Q: The target is TsaE, a tRNA threonylcarbamoyladenosine biosynthesis protein from unclassified Candidatus Omnitrophota.

Target sequence: MDRFTTVSAEETEQIGKRIGRRLKAGDIVALEGPLGSGKTTLVKGIAKGLGVKNEEAVASPTYVLIREYEARQPIYHMDWYRLSKVEGPDRLLTEECFNSRGITVVEWAERGKNLFPKTCIWIVLKYEGLANRAIEIVGLEI

Starting 64-residue minibinder: NPGMTILAFLRLVRREGRPMLLPVRDRDGRDWVIVVYPDPRDPNFFRVEKFPASRRAEAERRVQ

Modelled complex:
């Protein structure tokens, strides 16, 4: 497990960039943490580390099924904030992404924790004061 | 149409630029129809409505 403390959004994004540089086709990244803990900021960094073509397109997909970004591999970005349960078409889409050669990134992943394979990368973001965040990474060394 | 993955369908909807429907069967054997709406201002954005198959007529009206 790697653990980092960040003091700004820019530092959180840089950790994301380091993560993204280490990802390979088919990797699954699960993000857990409270509202405002920096999950979407981390995803912006991850996308940059993967060479996303349009950095400004990276935004939370809270009200949508999925966002797809062009990068070294396609990035499938989901946010389960609005879901009480990951079932039906949402589960089908998740499984399609997990079985693809793209990179899957899921915010609020704890809402469907049972769907993730043991080989996934699990990241927990926590508050450590007003501006500080802790980022704990399991399944990937950066 | 029938038999394509949801990811392939999203790409088709983006290309066609209009709302479209896709019948799908979940892992529990339940049948659904999803309606996907593209956003001309944001090619990465899709709004999705999910209908059980018993409400297919409602889904069909969304794409007419």
């Amino acid at each position: 497990m790697d653990r980092f403390t960040t003091v700004s959004a820019e530092e959180t994004e840089q950790i994301g960039k380091r993560i993204g540089r280490r990802l390979k086709a088919g990797d699954i990244v699960a993000l857990e943490g409270p509202l405002g803990s920096g999950k979407t900021t981390l995803v912006k960094g991850i996308a940059k580390g993967l060479g996303v073509k349009n950095e400004e397109a990276v935004a939370s997909p809270t009200y949508v099924l999925i966002r797809e970004y062009e990068a070294r591999q396609p990035i499938y970005h989901m946010d389960w904030y609005r879901l009480s349960k990951v079932e039906g078409p949402d589960r089908l889409l998740t499984e399609e992404c997990f079985n693809s050669r793209g990179i899957t990134v899921v915010e609020w992943a704890e809402r469907g924790k049972n769907l993730f394979p043991k080989t996934c990368i699990w990241i927990v973001l926590k508050y450590e004061g007003l501006a500080n965040r802790a980022i704990e990474i399991v399944g990937l060394e950066i | 149409n029938p038999g394509m993955t949801i990811l392939a369908f999203l790409r088709l909807v983006r290309r066609e630029g209009r709302p479209m429907l896709l019948p799908v069967r979940d892992r529990d054997g339940r049948d659904w129809v999803i309606v996907v709406y593209p956003d001309p201002r944001d090619p990465n954005f899709f709004r999705v409505e999910k209908f059980p198959a018993s409400r297919r007529a409602e889904a069909e009206r969304r794409v007419q």

How does the binder sit?

A: All structures and outcomes here are computed, by comparing predicted interfaces, rather than measured. The binder's first helix sets Ile6 and Leu7 against target Leu93 and Glu96, while its strands cover target Val64, Leu65, Pro89 and Leu92. Salt bridges join binder Arg11 and Arg14 to target Glu68, Arg27 to Glu95, Asp42 to Arg67, and Lys50 to Asp90. Throughout, residues numbered 50 or below are the binder's, and higher ones the target's.

Q: Is the Arg11→His/Val48→Tyr variant predicted to bind worse?

A: No, better, and it becomes the working design. His11 trades arginine's salt bridge to target Glu68 and hydrogen bond to Tyr76 for packing and a hydrogen bond with Glu68. On the third strand, Tyr48 keeps valine's contact with Leu65 and reaches far enough to hydrogen-bond to Asp90. Binder Asn44 also gains a backbone hydrogen bond with Glu68. Neither replacement can take the credit alone.

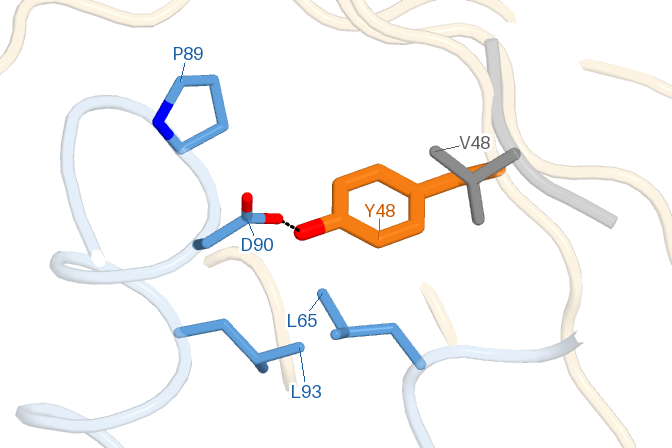
Val48→Tyr near target Leu65, Pro89, Asp90 and Leu93, with the old side chain gray, the new one orange and target residues blue. Dashes in these pictures mark polar contacts in a single prediction; a bond that most other predictions lack is treated as absent in the text.

Q: How does Ile34→Met/Arg47→Leu change predicted binding?

A: It erodes it. Met34, on the second strand, rests on target Pro89 as isoleucine does, and Leu47, like arginine, only grazes the target. A salt bridge from binder Arg30 to Glu87 disappears, but the cause of the decline is unclear.

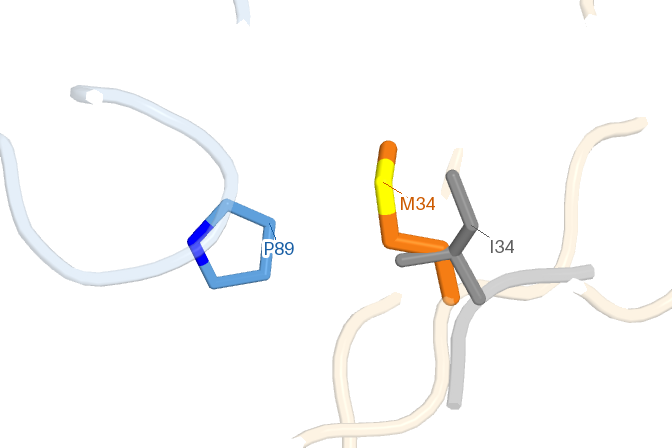
Ile34→Met beside target Pro89.

Q: Evaluate Arg47→Ile/Lys50→Glu: a better, worse or equivalent binder in the prediction?

A: Worse. Ile47 makes firmer contact with target Val64, but Glu50 replaces lysine's salt bridge to Asp90 with two negative charges close together. Repulsion is the likely cost, though the pair is not separated.

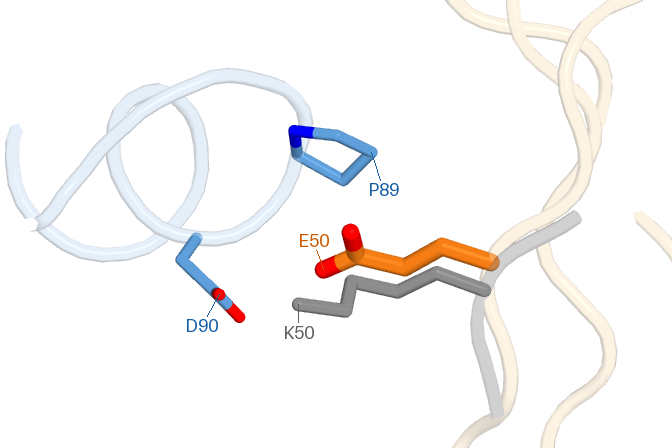
Lys50→Glu beside target Pro89 and Asp90.

Q: Which word fits the expected binding of Arg14→Tyr/Asp42→Glu, stronger or weaker?

A: Neither; about equal, so the working design stands. Arg14 by now only brushes target Glu68, and Tyr14 finds no lasting contact. In the loop, Glu42 preserves aspartate's charge and its salt bridge to Arg67.

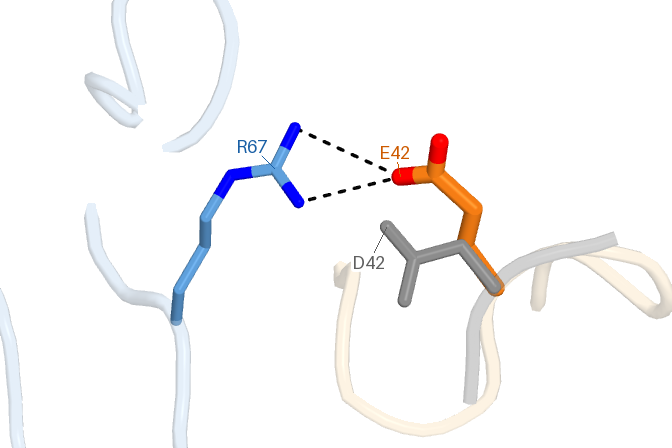
Asp42→Glu beside target Arg67.

Q: Is Asp42→Lys expected to bind worse?

A: No, about equally, and it is not kept. Lysine gives up the salt bridge to target Arg67 and makes no stable contact in its place. That bridge apparently contributes little, perhaps because water competes for the charges and a flexible lysine can turn away.

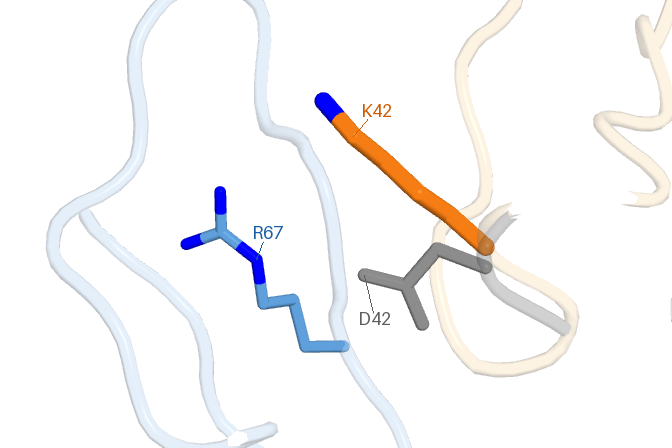
Asp42→Lys near target Arg67.

Q: What does Phe45→Ala do to modelled binding?

A: It boosts it, and joins the working design. Alanine still touches target Val64 and Arg67, while neighbouring Phe46 gains a backbone hydrogen bond with Leu65. Removing the bulky ring plausibly lets the binder's third strand pair more closely with the target's strand.

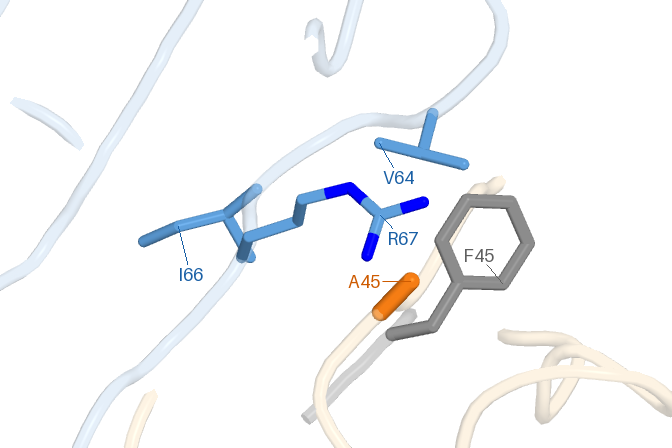
Phe45→Ala beside target Val64, Ile66 and Arg67.

Q: Is Arg14→Lys/Tyr48→Asp predicted to be better, worse or equivalent?

A: Better, and both carry forward. Lys14 loses arginine's faint touch on target Glu68. Asp48 keeps the contact with Leu65 but surrenders tyrosine's packing on Pro89 and Asp90 and its hydrogen bonds to Asp90. Binder Ile6 shifts from Leu92 to Pro89. These contacts do not explain the gain, especially with the target's acidic Asp90 nearby.

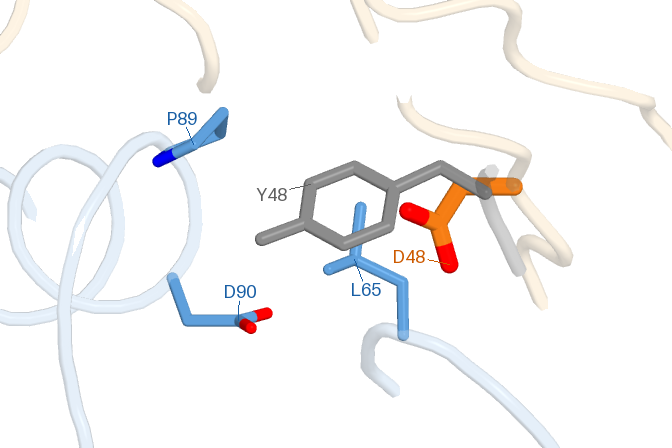
Tyr48→Asp near target Leu65, Pro89 and Asp90.

Q: Stronger or weaker predicted binding for Ile6→Tyr/Arg27→Thr?

A: Weaker. Tyr6 keeps the backbone hydrogen bond to target Glu96 and reaches Leu65, but no longer packs against Glu96. Short Thr27 loses the loop's salt bridge and packing with Glu95. Binder Asp48 also ends up near Asp90, a like charge. Either replacement could be responsible.

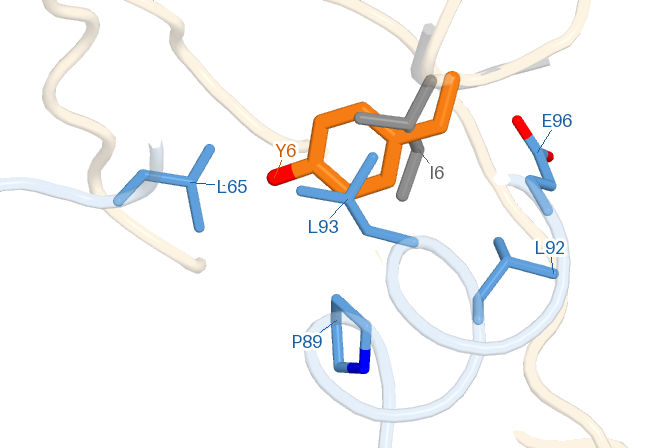
Ile6→Tyr among target Leu65, Pro89, Leu92, Leu93 and Glu96.

Q: Does the model have Leu7→Ile/Val24→Trp binding worse?

A: Yes, far worse. Ile7 retains target Tyr76, Glu96 and Cys97 but loses Leu93. On the first strand, Trp24 extends beyond valine's partner Leu92 to Pro89, while binder Ile6 loses Pro89 and Trp32 loses Gly88. The large ring may be crowding its neighbours.

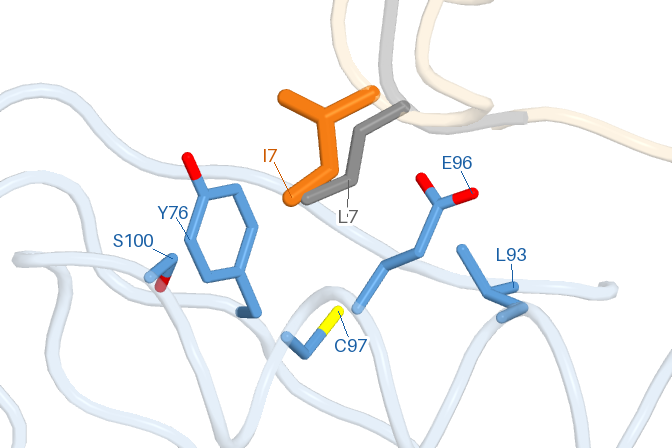
Leu7→Ile among target Tyr76, Leu93, Glu96, Cys97 and Ser100.

Q: How does Leu7→Ile/Ala45→Gly affect expected binding?

A: It leaves it about as is, and neither is kept. Ile7 again loses target Leu93, and Gly45, lacking alanine's methyl, only skims Val64 and Arg67. Since Ile7 is tolerated here, Trp24 looks the likelier cause of the previous round's drop.

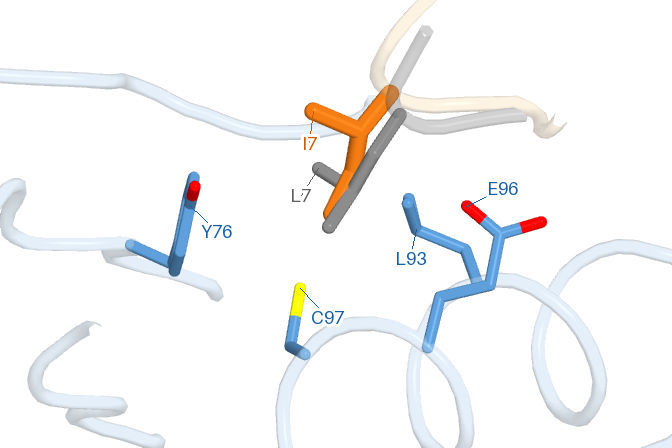
Leu7→Ile beside target Tyr76, Leu93, Glu96 and Cys97.

Q: How does the prediction rate Phe46→Tyr: better, worse or equivalent?

A: Equivalent, so phenylalanine stays. Both rings lie on target Ile66, and both residues form backbone hydrogen bonds with Leu65 and Ile66. The added hydroxyl finds no target partner.

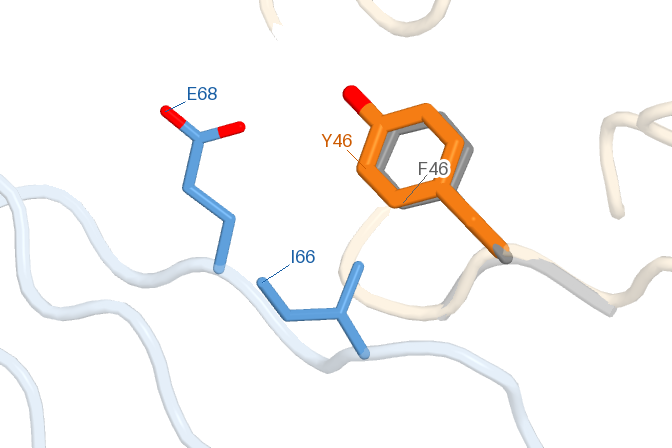
Phe46→Tyr beside target Ile66 and Glu68.

Q: Should His11→Arg/Ala45→Leu bind more strongly or more weakly, as modelled?

A: More weakly. Arg11 hydrogen-bonds to target Tyr76 but gives up histidine's hold on Glu68. Leu45 touches Val64 and Arg67 as alanine does, yet binder Asn44 loses a hydrogen bond to the Glu68 backbone. This fits a preference for little bulk at 45, although Arg11 may share the blame.

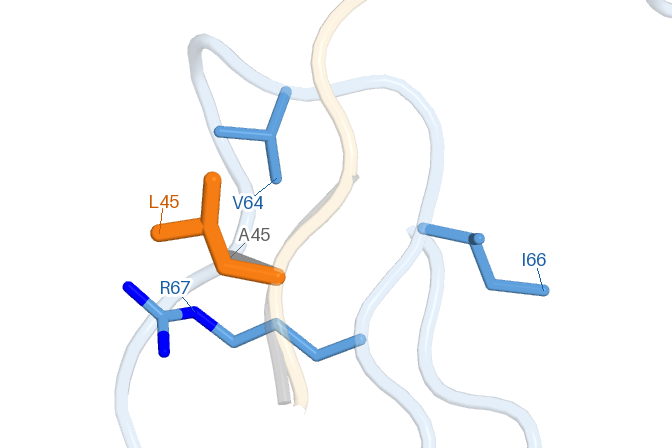
Ala45→Leu beside target Val64, Ile66 and Arg67.

Q: Is Leu7→Ile/Arg27→Tyr predicted to bind worse?

A: No, about equally, and the working design is unchanged. Ile7 once more lets go of target Leu93. Tyr27 loses the Glu95 salt bridge but removes a positive charge near Arg91 and lies against Arg91, Leu92 and Glu95. Broad packing may be standing in for the charge pair.

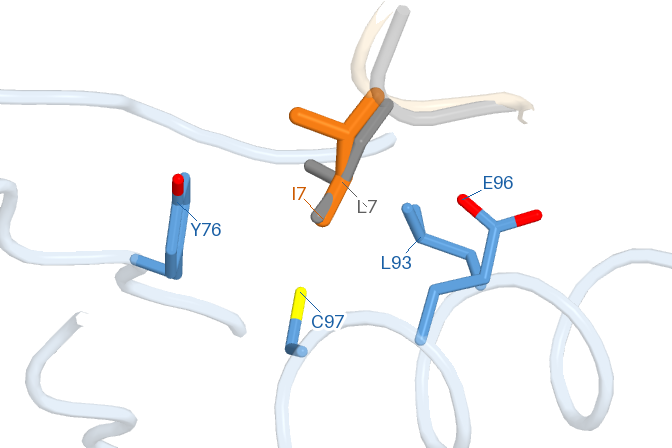
Leu7→Ile next to target Tyr76, Leu93, Glu96 and Cys97.

Q: What is the computed effect of Asp48→Ile on binding?

A: It erodes binding. Both side chains touch target Leu65, but with isoleucine, binder Val24 loses Leu92 and Asn44 loses a hydrogen bond to the Glu68 backbone, despite some new packing elsewhere. Branching close to the backbone, shared with the original valine, may suit this spot poorly.

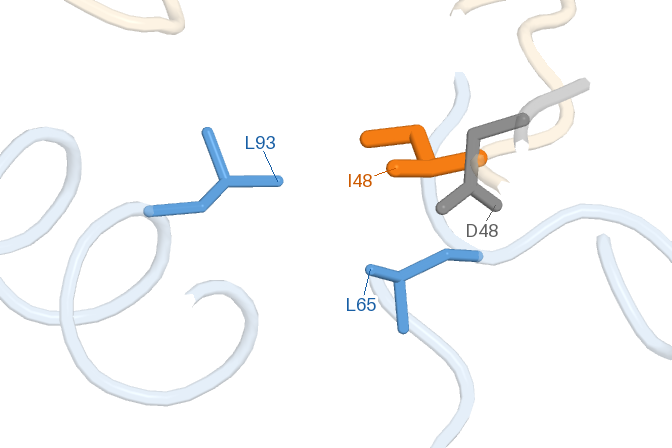
Asp48→Ile beside target Leu65 and Leu93.

Q: Better, worse or equivalent predicted binding for Leu10→Met?

A: Equivalent, and it is set aside. From the first helix, leucine only grazes target Leu65 and Ile66, whereas the longer methionine settles on Ile66. The added contact brings no evident benefit.

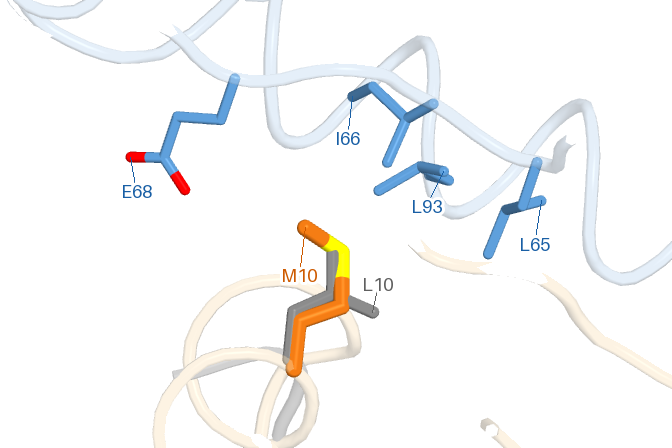
Leu10→Met near target Leu65, Ile66, Glu68 and Leu93.

Q: Pick the word for the expected binding of Ile6→Arg/Leu10→Val: stronger or weaker?

A: Weaker, by a wide margin. Arg6 swaps packing on target Pro89 for a hydrogen bond to its backbone, and the shorter Val10 brushes only Leu65. Binder Val24, Arg27 and Trp32 all lose packing. A charge in this largely nonpolar patch is probably costly, though Val10 may contribute.

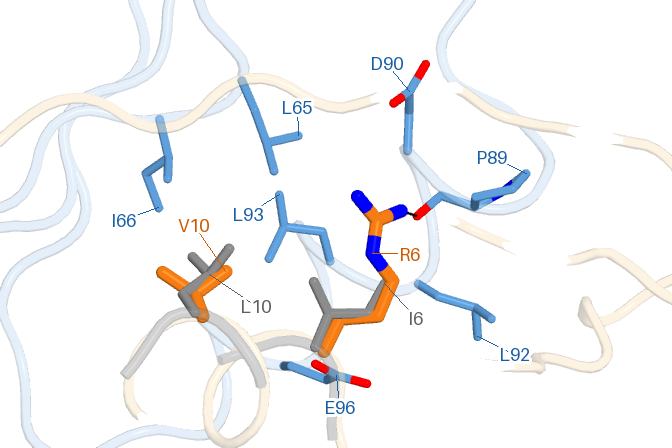
Ile6→Arg/Leu10→Val among target Leu65, Ile66, Pro89, Asp90, Leu92, Leu93 and Glu96.

Q: Is Ile6→Phe/Arg30→Lys modelled as binding worse?

A: Yes, worse. Phe6 keeps target Leu93 and reaches Leu65, but loses isoleucine's packing on Pro89 and Glu96. Neither residue at 30 holds a steady target contact, so suspicion falls on the ring, which seems to fit less well than isoleucine.

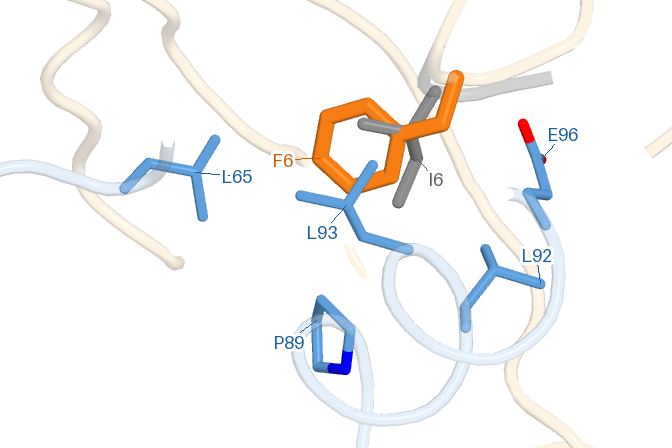
Ile6→Phe among target Leu65, Pro89, Leu92, Leu93 and Glu96.

Q: How does Arg25→Glu/Phe46→Glu alter predicted binding?

A: It erodes it severely, and the binder shifts position. Residue 25 only grazes target Leu92 either way. Glu46 loses phenylalanine's packing on Ile66 and its backbone hydrogen bonds with Leu65 and Ile66, while Asn44 loses its hydrogen bonds to Glu68. Putting a charge in place of the ring probably undoes the strand pairing, though Glu25 is not tested alone.

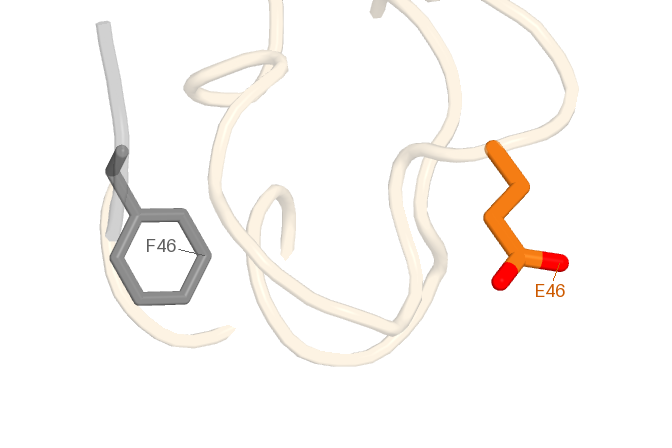
Phe46→Glu with the old binder laid onto the new pose and no target residue close enough to draw.

Q: Which design comes out best overall?

A: The one carrying Arg11→His/Arg14→Lys/Phe45→Ala/Val48→Asp. It is predicted to bind far better than the start, with a confidently modelled interface.

Final sequence: NPGMTILAFLHLVKREGRPMLLPVRDRDGRDWVIVVYPDPRDPNAFRDEKFPASRRAEAERRVQ

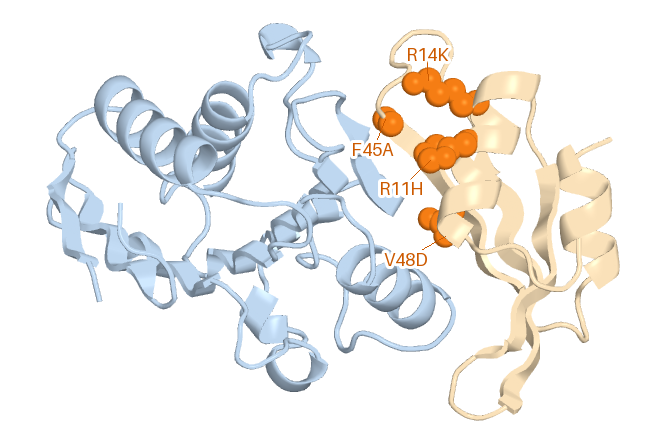
The final complex, with the target pale blue, the binder pale orange and side chains that differ from the start as orange spheres.

Q: What does this target want from a binder?

A: The predictions favor backbone pairing with the target strand from Leu65 to Glu68, made by binder Asn44 and Phe46. That goes with an aromatic ring at 46, phenylalanine or tyrosine, and a small residue at 45, where alanine is the only gain traced to a single replacement. His11 against Glu68 and aspartate at 48 belong to the best design, and isoleucine at 48 does worse.

Against the target's helical patch around Pro89, Leu92, Leu93 and Glu96, they favor moderately sized aliphatic side chains: isoleucine at 6, leucine or isoleucine at 7, and valine at 24. Lys50 suits Asp90, and arginine or tyrosine serves at 27, while the salt bridge from 42 appears dispensable.

On the evidence of paired replacements, the predictions argue against rings or arginine at 6, tryptophan at 24, and glutamate at 46 or 50. Bulk at 45 is also disfavored, and extra contacts alone do not ensure better predicted binding.